An aspartate on one strand of the macro domain-containing protein XCC3184, from Xanthomonas campestris pv. campestris, marks the site where this nanobody is modelled to sit. An arginine and a histidine join it in a polar patch, while isoleucine, leucine and methionine side chains give the site a hydrophobic side. All structures and binding effects described here are computed, not measured, and each outcome reflects how a structure prediction model rates the interface.

Target sequence: MRIEVWQGDITQLDVDVIVNAANESLLGGGGVDGAIHRAAGPRLLEACEALPEVRPGVRCPTGEIRITDGFDLKARHIFHTVGPVWRDGKHNEPEQLANCYWQSLKLAEQMMLHSIAFPAISCGIYGYPLYQAARIAVTETRDWQRSHKVPKHIVLVAYNEATYKAYHQALATQETAAA

Starting nanobody: AVQLQASGGGFVQPGGSLRLSCAASGFTSPNSYWNWFRQAPGKEREFVSEINSDGRKTYYADSVKGRFTISRDNSKNTVYLQMNSLRAEDTATYYCAKFDLGGGGTRPEVYWGQGTQVTVSS

Predicted structure:
């Protein structure tokens, strides 16, 4: 059982599943979503377009998960999740972000997936304050591994040095609180 | 209710071959992955192989690459595992699983078979 903080490009990881920080349409965007679509190839967009809309323009509501193949990625699966757009923290953003991690981990366990990699969900254009988001990511992944056997390997992917440090600070803080 | 029935296990000498099959009863979507897992006594269940929904991509654990082949027949709602060059280490209960990816308003679902025993022994 381990949680790894890794600085790099999530699209290059050889894990069972990578998580995509998507928008509700699932039809691509900027940031990590754009990078995943470019690396996976055009069949990813085709698969996303085939997913049903639950209402006009929404294939995946905030906090939910949809699955596609990894296509040209090394990862076998992509879990598409939609994190909250940050406003002021009083519009259920912490709960919605936590649910993105929890729902992804639950589904990975149901599918018996050994390894999963997460980007810093909502920390790009969606504006979630970095340290607060890192604390949620670490809390949800550590709490999951304390009570569940799968996935055994969780990677928290840091696009840049600031995110890398935020993850390590969150891990250190929770290590002293976990006693 | 979807049920998976795995079959084709048995006794075989090292170097021998077996073909496992797993058929789904009840309605399931062809937008699904099929998987094989195995579990030896006292060990955790481990991944063996996966085939994606259109059959274009297959995945294998390193321990079985080159010896095992996964295939699917969507008209029979069945997955197969051809196991060649069997070794004592391949002795286990083999489980099939179907990962329904969702579509047509359904959420992803995971279905498991009951398993079939493979014993490789002199």
């Amino acid at each position: 059982m381990r949680i790894e903080v890794w600085q790099g490009d999530i699209t290059q990881l050889d894990v069972d599943v990578i998580v995509n920080a998507a928008n509700e349409s699932l039809l691509g965007g900027g940031g990590v979503d754009g990078a995943i679509h470019r690396a996976a190839g055009p069949r990813l967009l085709e698969a996303c377009e085939a997913l049903p809309e639950v209402r006009p323009g929404v294939r995946c509501p905030t906090g939910e998960i949809r699955i596609t193949d990894g296509f040209d990625l090394k990862a076998r699966h992509i879990f598409h999740t939609v994190g909250p757009v940050w406003r002021d923290g009083k519009h259920n953003e912490p709960e919605q972000l936590a649910n993105c991690y929890w729902q992804s981990l639950k589904l990975a366990e149901q599918m018996m997936l050994h390894s999963i990699a997460f980007p810093a969900i909502s920390c790009g254009i969606y504006g979630y304050p970095l340290y607060q988001a890192a604390r949620i990511a670490v809390t949800e992944t550590r709490d999951w591994q304390r009570s569940h056997k799968v996935p055994k390997h969780i990677v928290l992917v840091a696009y840049n040095e600031a995110t890398y440090k935020a993850y390590h600070q969150a891990l250190a803080t929770q290590e002293t609180a976990a006693a | 209710a979807v049920q998976l029935q795995a079959s084709g296990g048995g006794f075989v000498q090292p170097g021998g071959s077996l073909r496992l099959s797993c058929a789904a009863s009840g309605f399931t979507s062809p937008n699904s992955y099929w998987n094989w897992f195995r579990q030896a006594p006292g060990k955790e269940r481990e991944f063996v192989s996966e085939i994606n929904s259109d059959g274009r991509k297959t995945y294998y654990a390193d321990s079985v690459k080159g010896r095992f082949t996964i295939s699917r027949d969507n008209s029979k709602n069945t997955v197969y595992l051809q196991m060649n060059s069997l070794r004592a280490e391949d002795t286990a209960t083999y489980y099939c699983a179907k990962f329904d990816l969702g579509g047509g308003g359904t959420r992803p679902e995971v279905y498991w078979g009951q398993g079939t025993q493979v014993t490789v022994s002199s």

Residues are numbered sequentially along each chain, with no antibody numbering scheme. At the start, binder Y33 and N52 hydrogen bond to that aspartate, target D69, and binder E50 engages target R76 and H77. CDR3 lies against target I67, L107, Q110 and M111, and framework residues gather around target M112. Each candidate is compared with the template, meaning the best design so far.

The first candidate carries K57I in CDR2, replacing a lysine that hydrogen bonds to the backbone of target F71. The mutation is predicted to be beneficial and enters the template. Isoleucine rests against target D69 and F71, and binder R56 no longer sits near the like charge of target R43. A branched hydrocarbon probably suits this spot better than a flexible lysine, whose hydrogen bond has to compete with water.

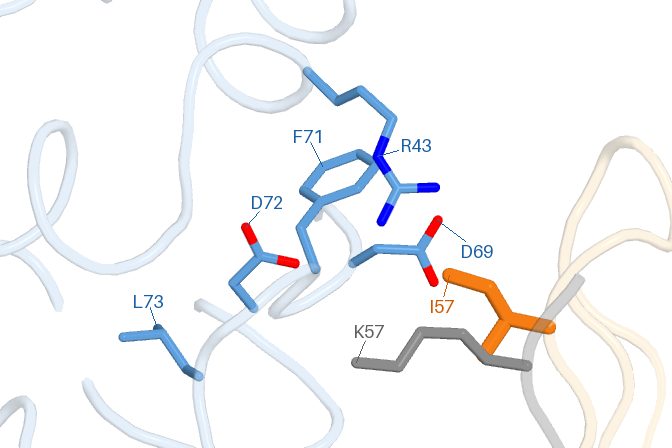
K57I among target R43, D69, F71, D72 and L73, with the old side chain in gray, the new one in orange and target residues in blue. The close-ups each come from a single predicted structure, whose polar contacts are dashed; some don't hold up in repeat predictions, and the text doesn't count them.

In CDR3, V110T alters a valine that lies against Q110 and M111 on a target helix. The predicted effect is neutral, so valine stays. Threonine gives up that packing and hydrogen bonds to the backbone of target Q110. The two side chains have nearly the same shape, and the polar contact seems to repay the lost hydrophobic one.

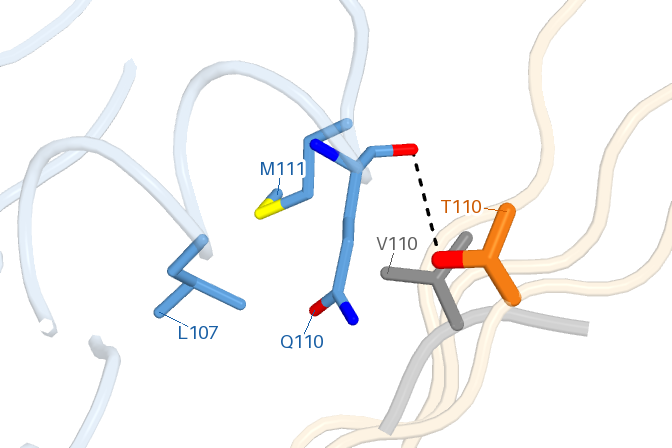
V110T beside target L107, Q110 and M111.

Y33R replaces a CDR1 tyrosine that hydrogen bonds to both the backbone and side chain of target D69 and leans on D69 and H77. By the score this candidate is far inferior. Arginine forms a salt bridge with target D69 and still touches H77, but the tyrosine's hydrogen bonds are gone. Pairing charges apparently does not cover the cost of confining a long, strongly hydrated side chain here.

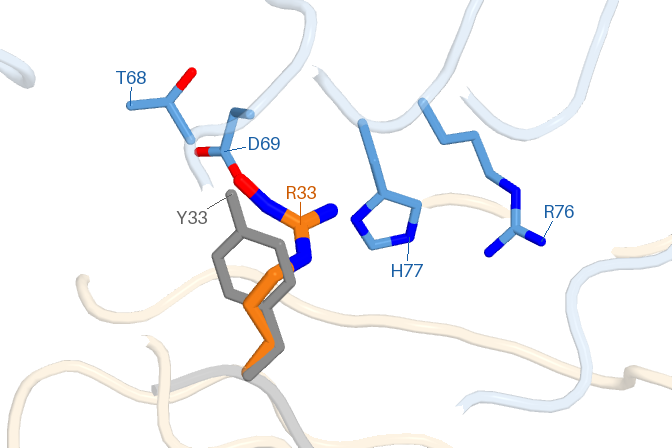
Y33R with target T68, D69, R76 and H77.

Next door, W34M changes a CDR1 tryptophan that has no consistent contact with the target. The score is essentially unmoved, and the template keeps tryptophan. Methionine does not engage the target either, which suggests that this side chain has little part in the interface.

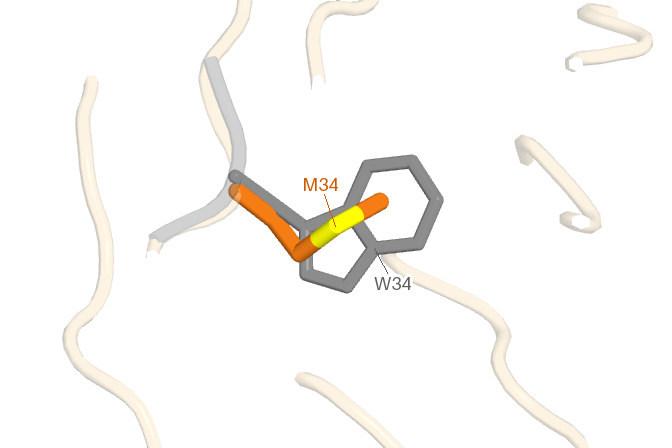
W34M, with no target residue near enough to be drawn.

Y59Q exchanges the CDR2 tyrosine lying against target R76 for glutamine. It is predicted to be strongly deleterious. Glutamine still reaches R76, but binder E50 loses its salt bridge to that arginine, and binder Y33 and N52 each lose a hydrogen bond to target D69. The ring may hold the arginine in place and so steady the surrounding polar network.

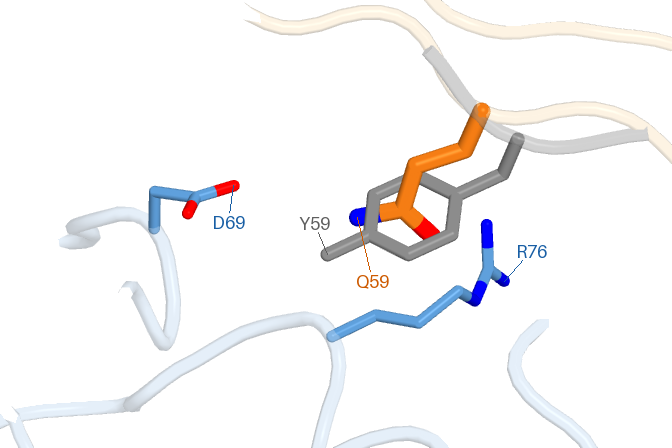
Y59Q next to target D69 and R76.

The CDR2 asparagine changed by N52K hydrogen bonds to target D69. This candidate scores far below the template. Lysine touches D69 without making a salt bridge, binder Y33 stops packing against that aspartate, and binder R56 comes near the positive target R43. Lysine is probably too long to put its charge where the short amide makes its bond.

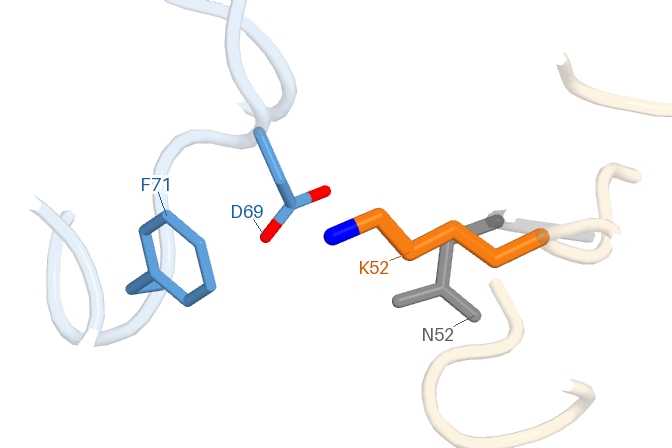
N52K alongside target D69 and F71.

G104Q adds a side chain to a CDR3 glycine whose backbone hydrogen bonds to that of target P52. The prediction is slightly deleterious. Glutamine only grazes P52, the backbone bond disappears, and binder N52 loses its bond to target D69. Glycine may allow a loop shape that glutamine adopts less readily.

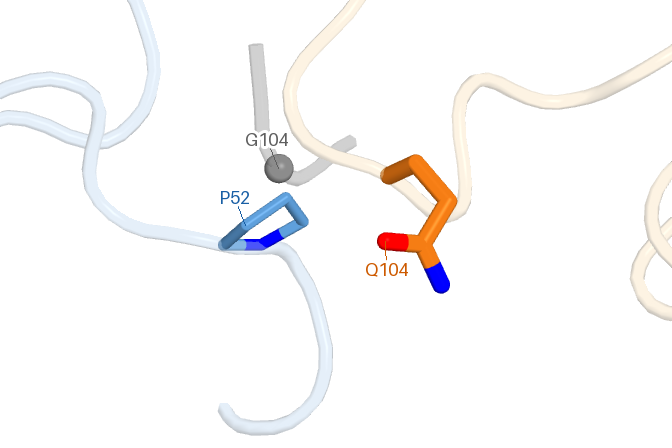
G104Q near target P52, with the old binder laid onto the new pose.

I57G removes the CDR2 side chain that rests against target D69 and F71. The result is inferior by the score. Glycine makes no lasting target contact, and a new salt bridge between binder D54 and target R43 does not make up the difference. Together with K57I, this suggests that isoleucine contributes through its own packing, beyond simply removing a charge.

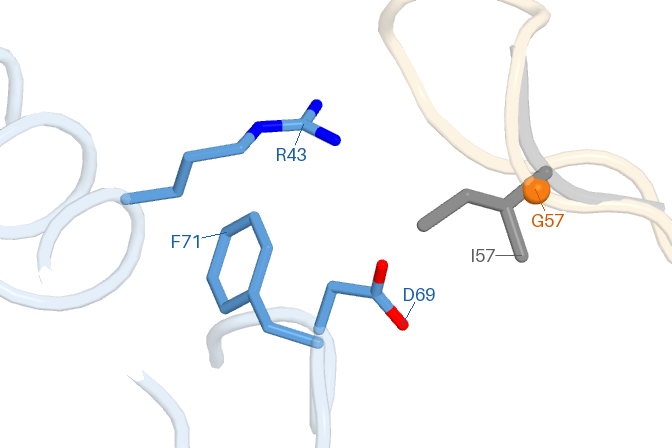
I57G with target R43, D69 and F71.

With Y59W, tryptophan takes the place of the tyrosine against target R76. The two designs score about level, and tyrosine is retained. The indole also lies against R76, and the salt bridge from binder E50 survives. Set beside the glutamine result, this points to a broad aromatic face as the useful feature.

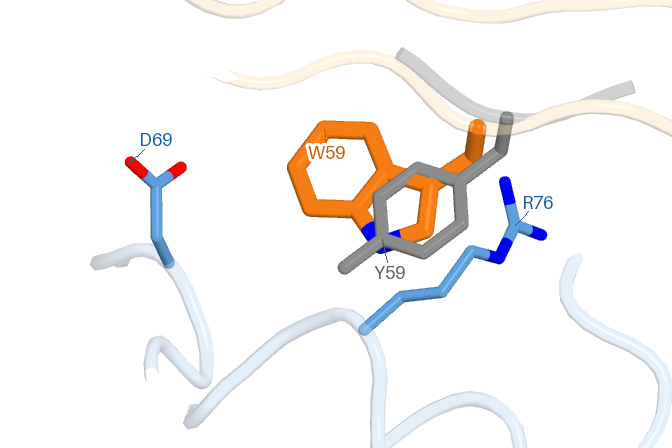
Y59W beside target D69 and R76.

L101M changes the CDR3 leucine that contacts I67 on a target strand. It is predicted to be neutral and is not carried forward. Methionine only brushes I67, while binder E50 and Y59 pick up contacts with target H77 and R76, respectively. Either these compensate, or the leucine's packing is worth little.

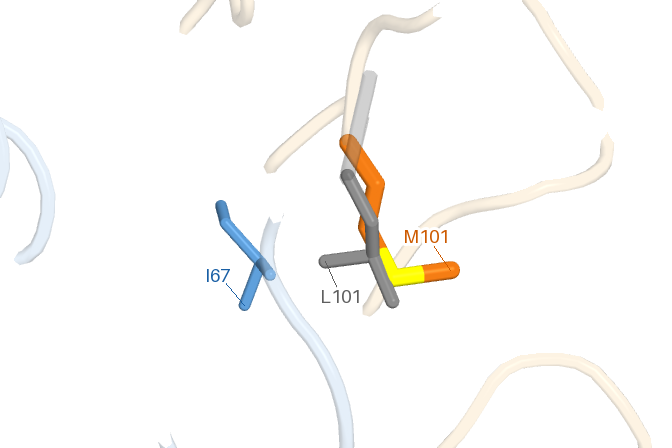
L101M next to target I67.

L101Y puts an aromatic ring in place of the same leucine against target I67. Again the score hardly shifts, leaving the template unchanged. Tyrosine keeps the packing, pairs its backbone with that of I67 and hydrogen bonds to target D69. The added bonds bring no evident advantage, perhaps partly because binder R56 also approaches target R43.

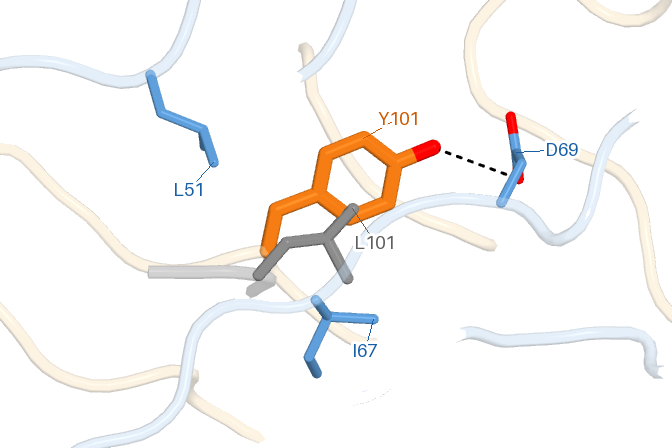
L101Y among target L51, I67 and D69.

In CDR1, N31W enlarges an asparagine that makes only glancing contact with target L51. The mutation is predicted to be deleterious. Tryptophan does settle against target A47 and L51, while the bond from binder G104 to target P52 is lost and binder R56 nears target R43. Both changes also accompany the neutral L101Y, so the contacts do not readily explain this result.

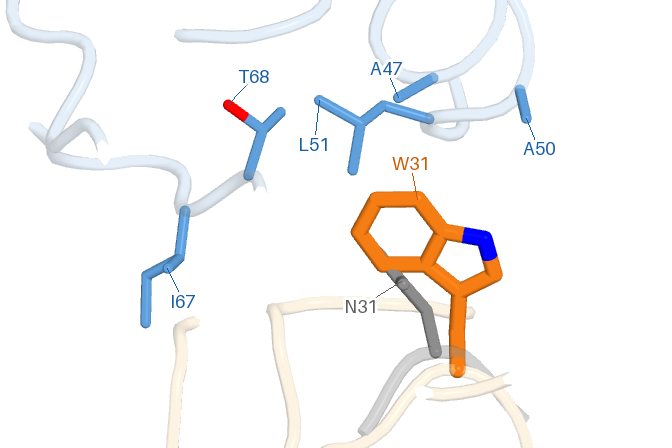
N31W with target A47, A50, L51, I67 and T68.

L101S swaps the leucine that contacts target I67 for a small polar residue. This candidate is superior by the score and becomes the template. Serine stays against I67 and hydrogen bonds to its backbone, including through a backbone-to-backbone pairing, and binder W112 gains a bond to the backbone of target Q110. The loop may fit more closely along the strand, though the backbone pairing alone cannot be the reason, since tyrosine makes it too.

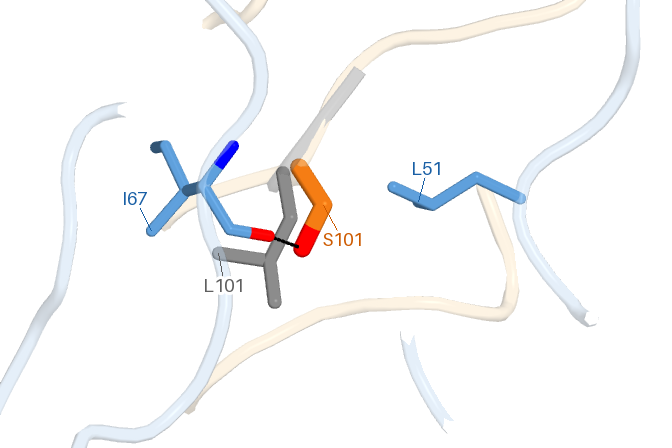
L101S beside target L51 and I67.

S101A takes the hydroxyl off that serine, which both touches and hydrogen bonds to target I67. The predicted effect is neutral, and serine remains. Alanine keeps the packing without the hydrogen bonds, while binder Y33 gains contacts with target I67 and D69. The hydroxyl therefore looks dispensable, and shedding the leucine may be the more important part of L101S.

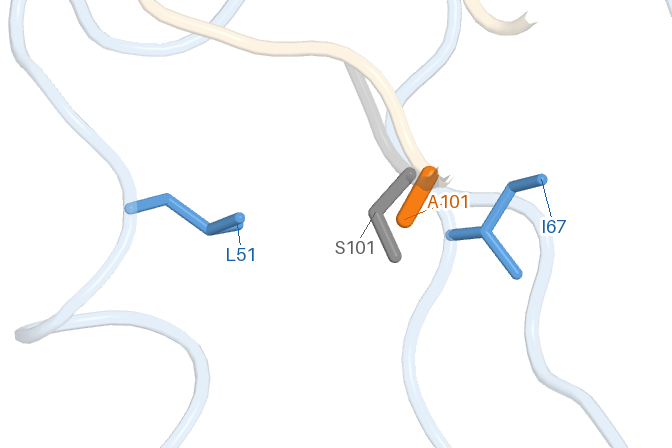
S101A with target L51 and I67.

Y33H puts a smaller ring in place of the tyrosine, which in this template bonds to the backbone of target D69 and leans on D69 and H77. The score rates it inferior. Histidine touches D69 and hydrogen bonds to its side chain, but loses both the backbone bond and the contact with target H77. It may be too short to span the two residues as tyrosine does.

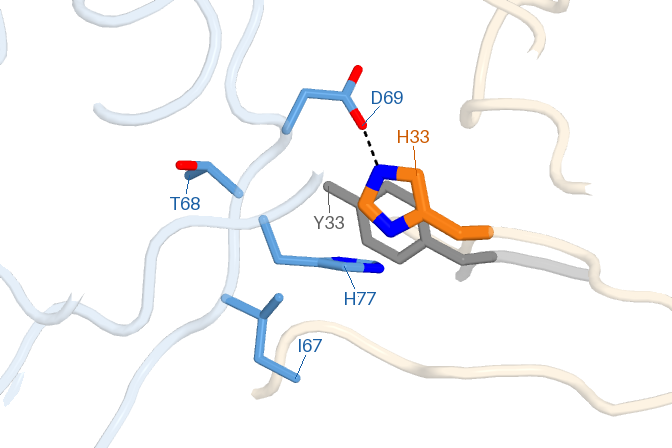
Y33H among target I67, T68, D69 and H77.

Y33P replaces the same tyrosine, with its contacts to target D69 and H77, by proline. It is predicted to be beneficial, and the template now includes it. Proline touches only H77, while binder S53 gains hydrogen bonds to target D69 through both its backbone and its side chain. A plausible reading is that compact proline preserves the H77 contact and leaves CDR2 room to close around the aspartate, whereas arginine and histidine engage D69 themselves.

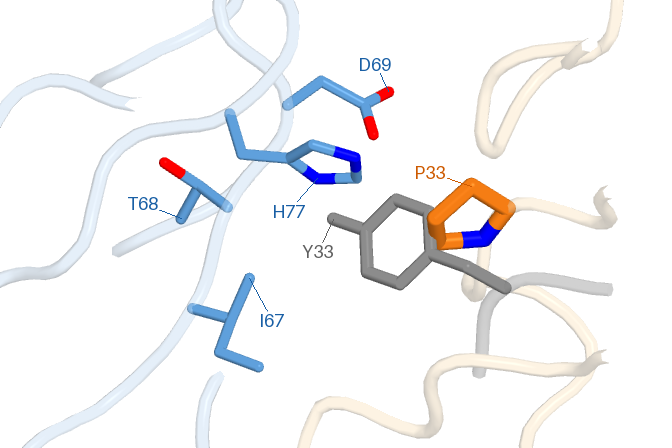
Y33P with target I67, T68, D69 and H77.

V110L lengthens the CDR3 valine nestled against target Q110 and M111. By the score, this candidate is inferior to the template. Leucine retains only the M111 contact, and binder W112 loses its bond to the backbone of target Q110. Since threonine is tolerated, the space beside this helix probably favors a short, beta-branched side chain.

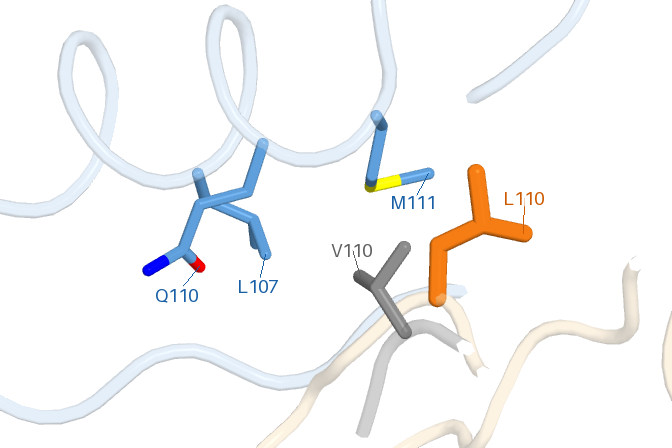
V110L next to target L107, Q110 and M111.

N52K is now tested on the proline-containing template, where the asparagine both touches and hydrogen bonds to target D69. Once more it is predicted to be strongly deleterious. Lysine lies along D69 but bonds instead to the backbone of target R76. Binder P33 and E50 lose contacts with target H77, and binder I57 leaves target F71. The longer side chain appears to overshoot the aspartate and disturb its neighbors.

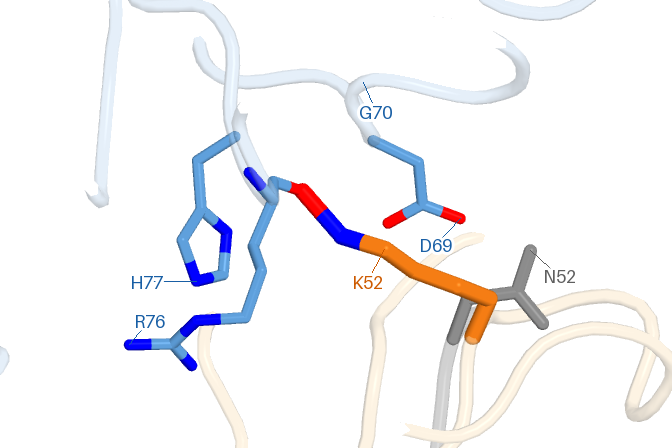
N52K among target D69, G70, R76 and H77.

S101R introduces arginine for a serine whose only contact in the current template is packing against target I67. The prediction is neutral, so serine is kept. Arginine stretches along target I67, T68 and D69, forming a salt bridge with D69 and a hydrogen bond to H77. Meanwhile binder S53 loses its bonds to the aspartate and binder P33 leaves the histidine, so one set of contacts seems simply to replace another.

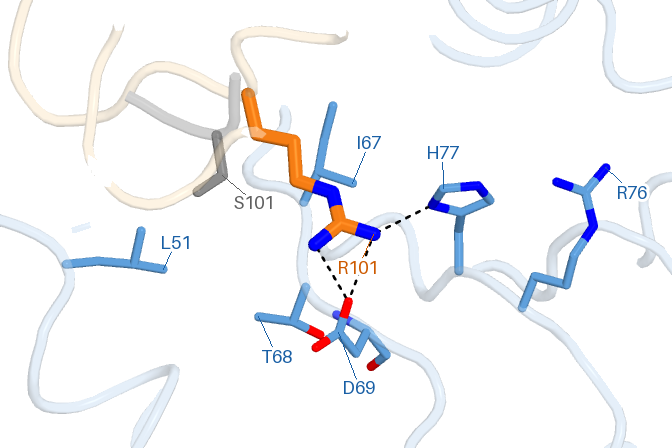
S101R with target L51, I67, T68, D69, R76 and H77.

The best design of the series combines Y33P, K57I and L101S. It is far superior to the starting nanobody by the score, and its interface is predicted with confidence.

Its sequence: AVQLQASGGGFVQPGGSLRLSCAASGFTSPNSPWNWFRQAPGKEREFVSEINSDGRITYYADSVKGRFTISRDNSKNTVYLQMNSLRAEDTATYYCAKFDSGGGGTRPEVYWGQGTQVTVSS

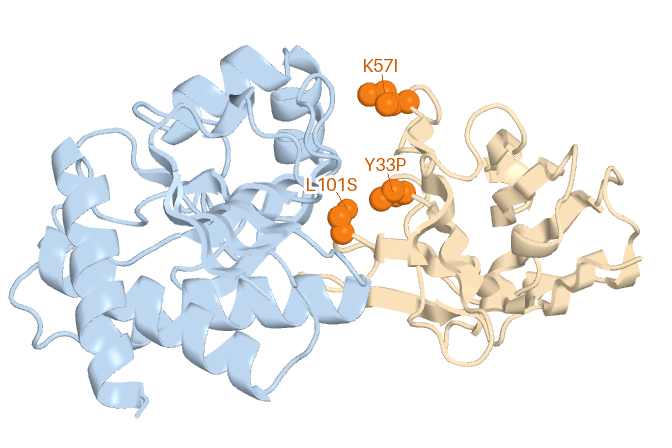
The whole final complex, with the target in pale blue, the binder in pale orange and the side chains changed by Y33P, K57I and L101S as orange spheres.

On the polar side of this target, the predictions favor short hydrogen-bonding side chains around D69, supplied by binder N52 and S53. Proline is the preferred residue tried at binder position 33, where it meets target H77, with tyrosine next. Target R76 is best served by an aromatic ring at binder position 59, either tyrosine or tryptophan, alongside the salt bridge from binder E50. At binder position 57, the favored choice is a hydrophobic side chain that reaches target F71.

On the hydrophobic side, the predictions favor valine or threonine at binder position 110, against the target helix. Binder position 101 is permissive: serine outscores leucine, and alanine and arginine each match serine. Binder F37, F99, P108 and W112 complete the modelled packing over target I65, I67, L107, M111 and M112, although these positions, like binder E50, are not varied here.

The binder residues that the predictions disfavor most are lysine at 52, arginine at 33 and glutamine at 59. They also count against histidine at 33, glycine at 57, tryptophan at 31, leucine at 110 and, mildly, glutamine at 104. None of the positive side chains introduced near target D69 improves the score, so close fit and well-placed neutral hydrogen bond donors are the favored way to meet this aspartate.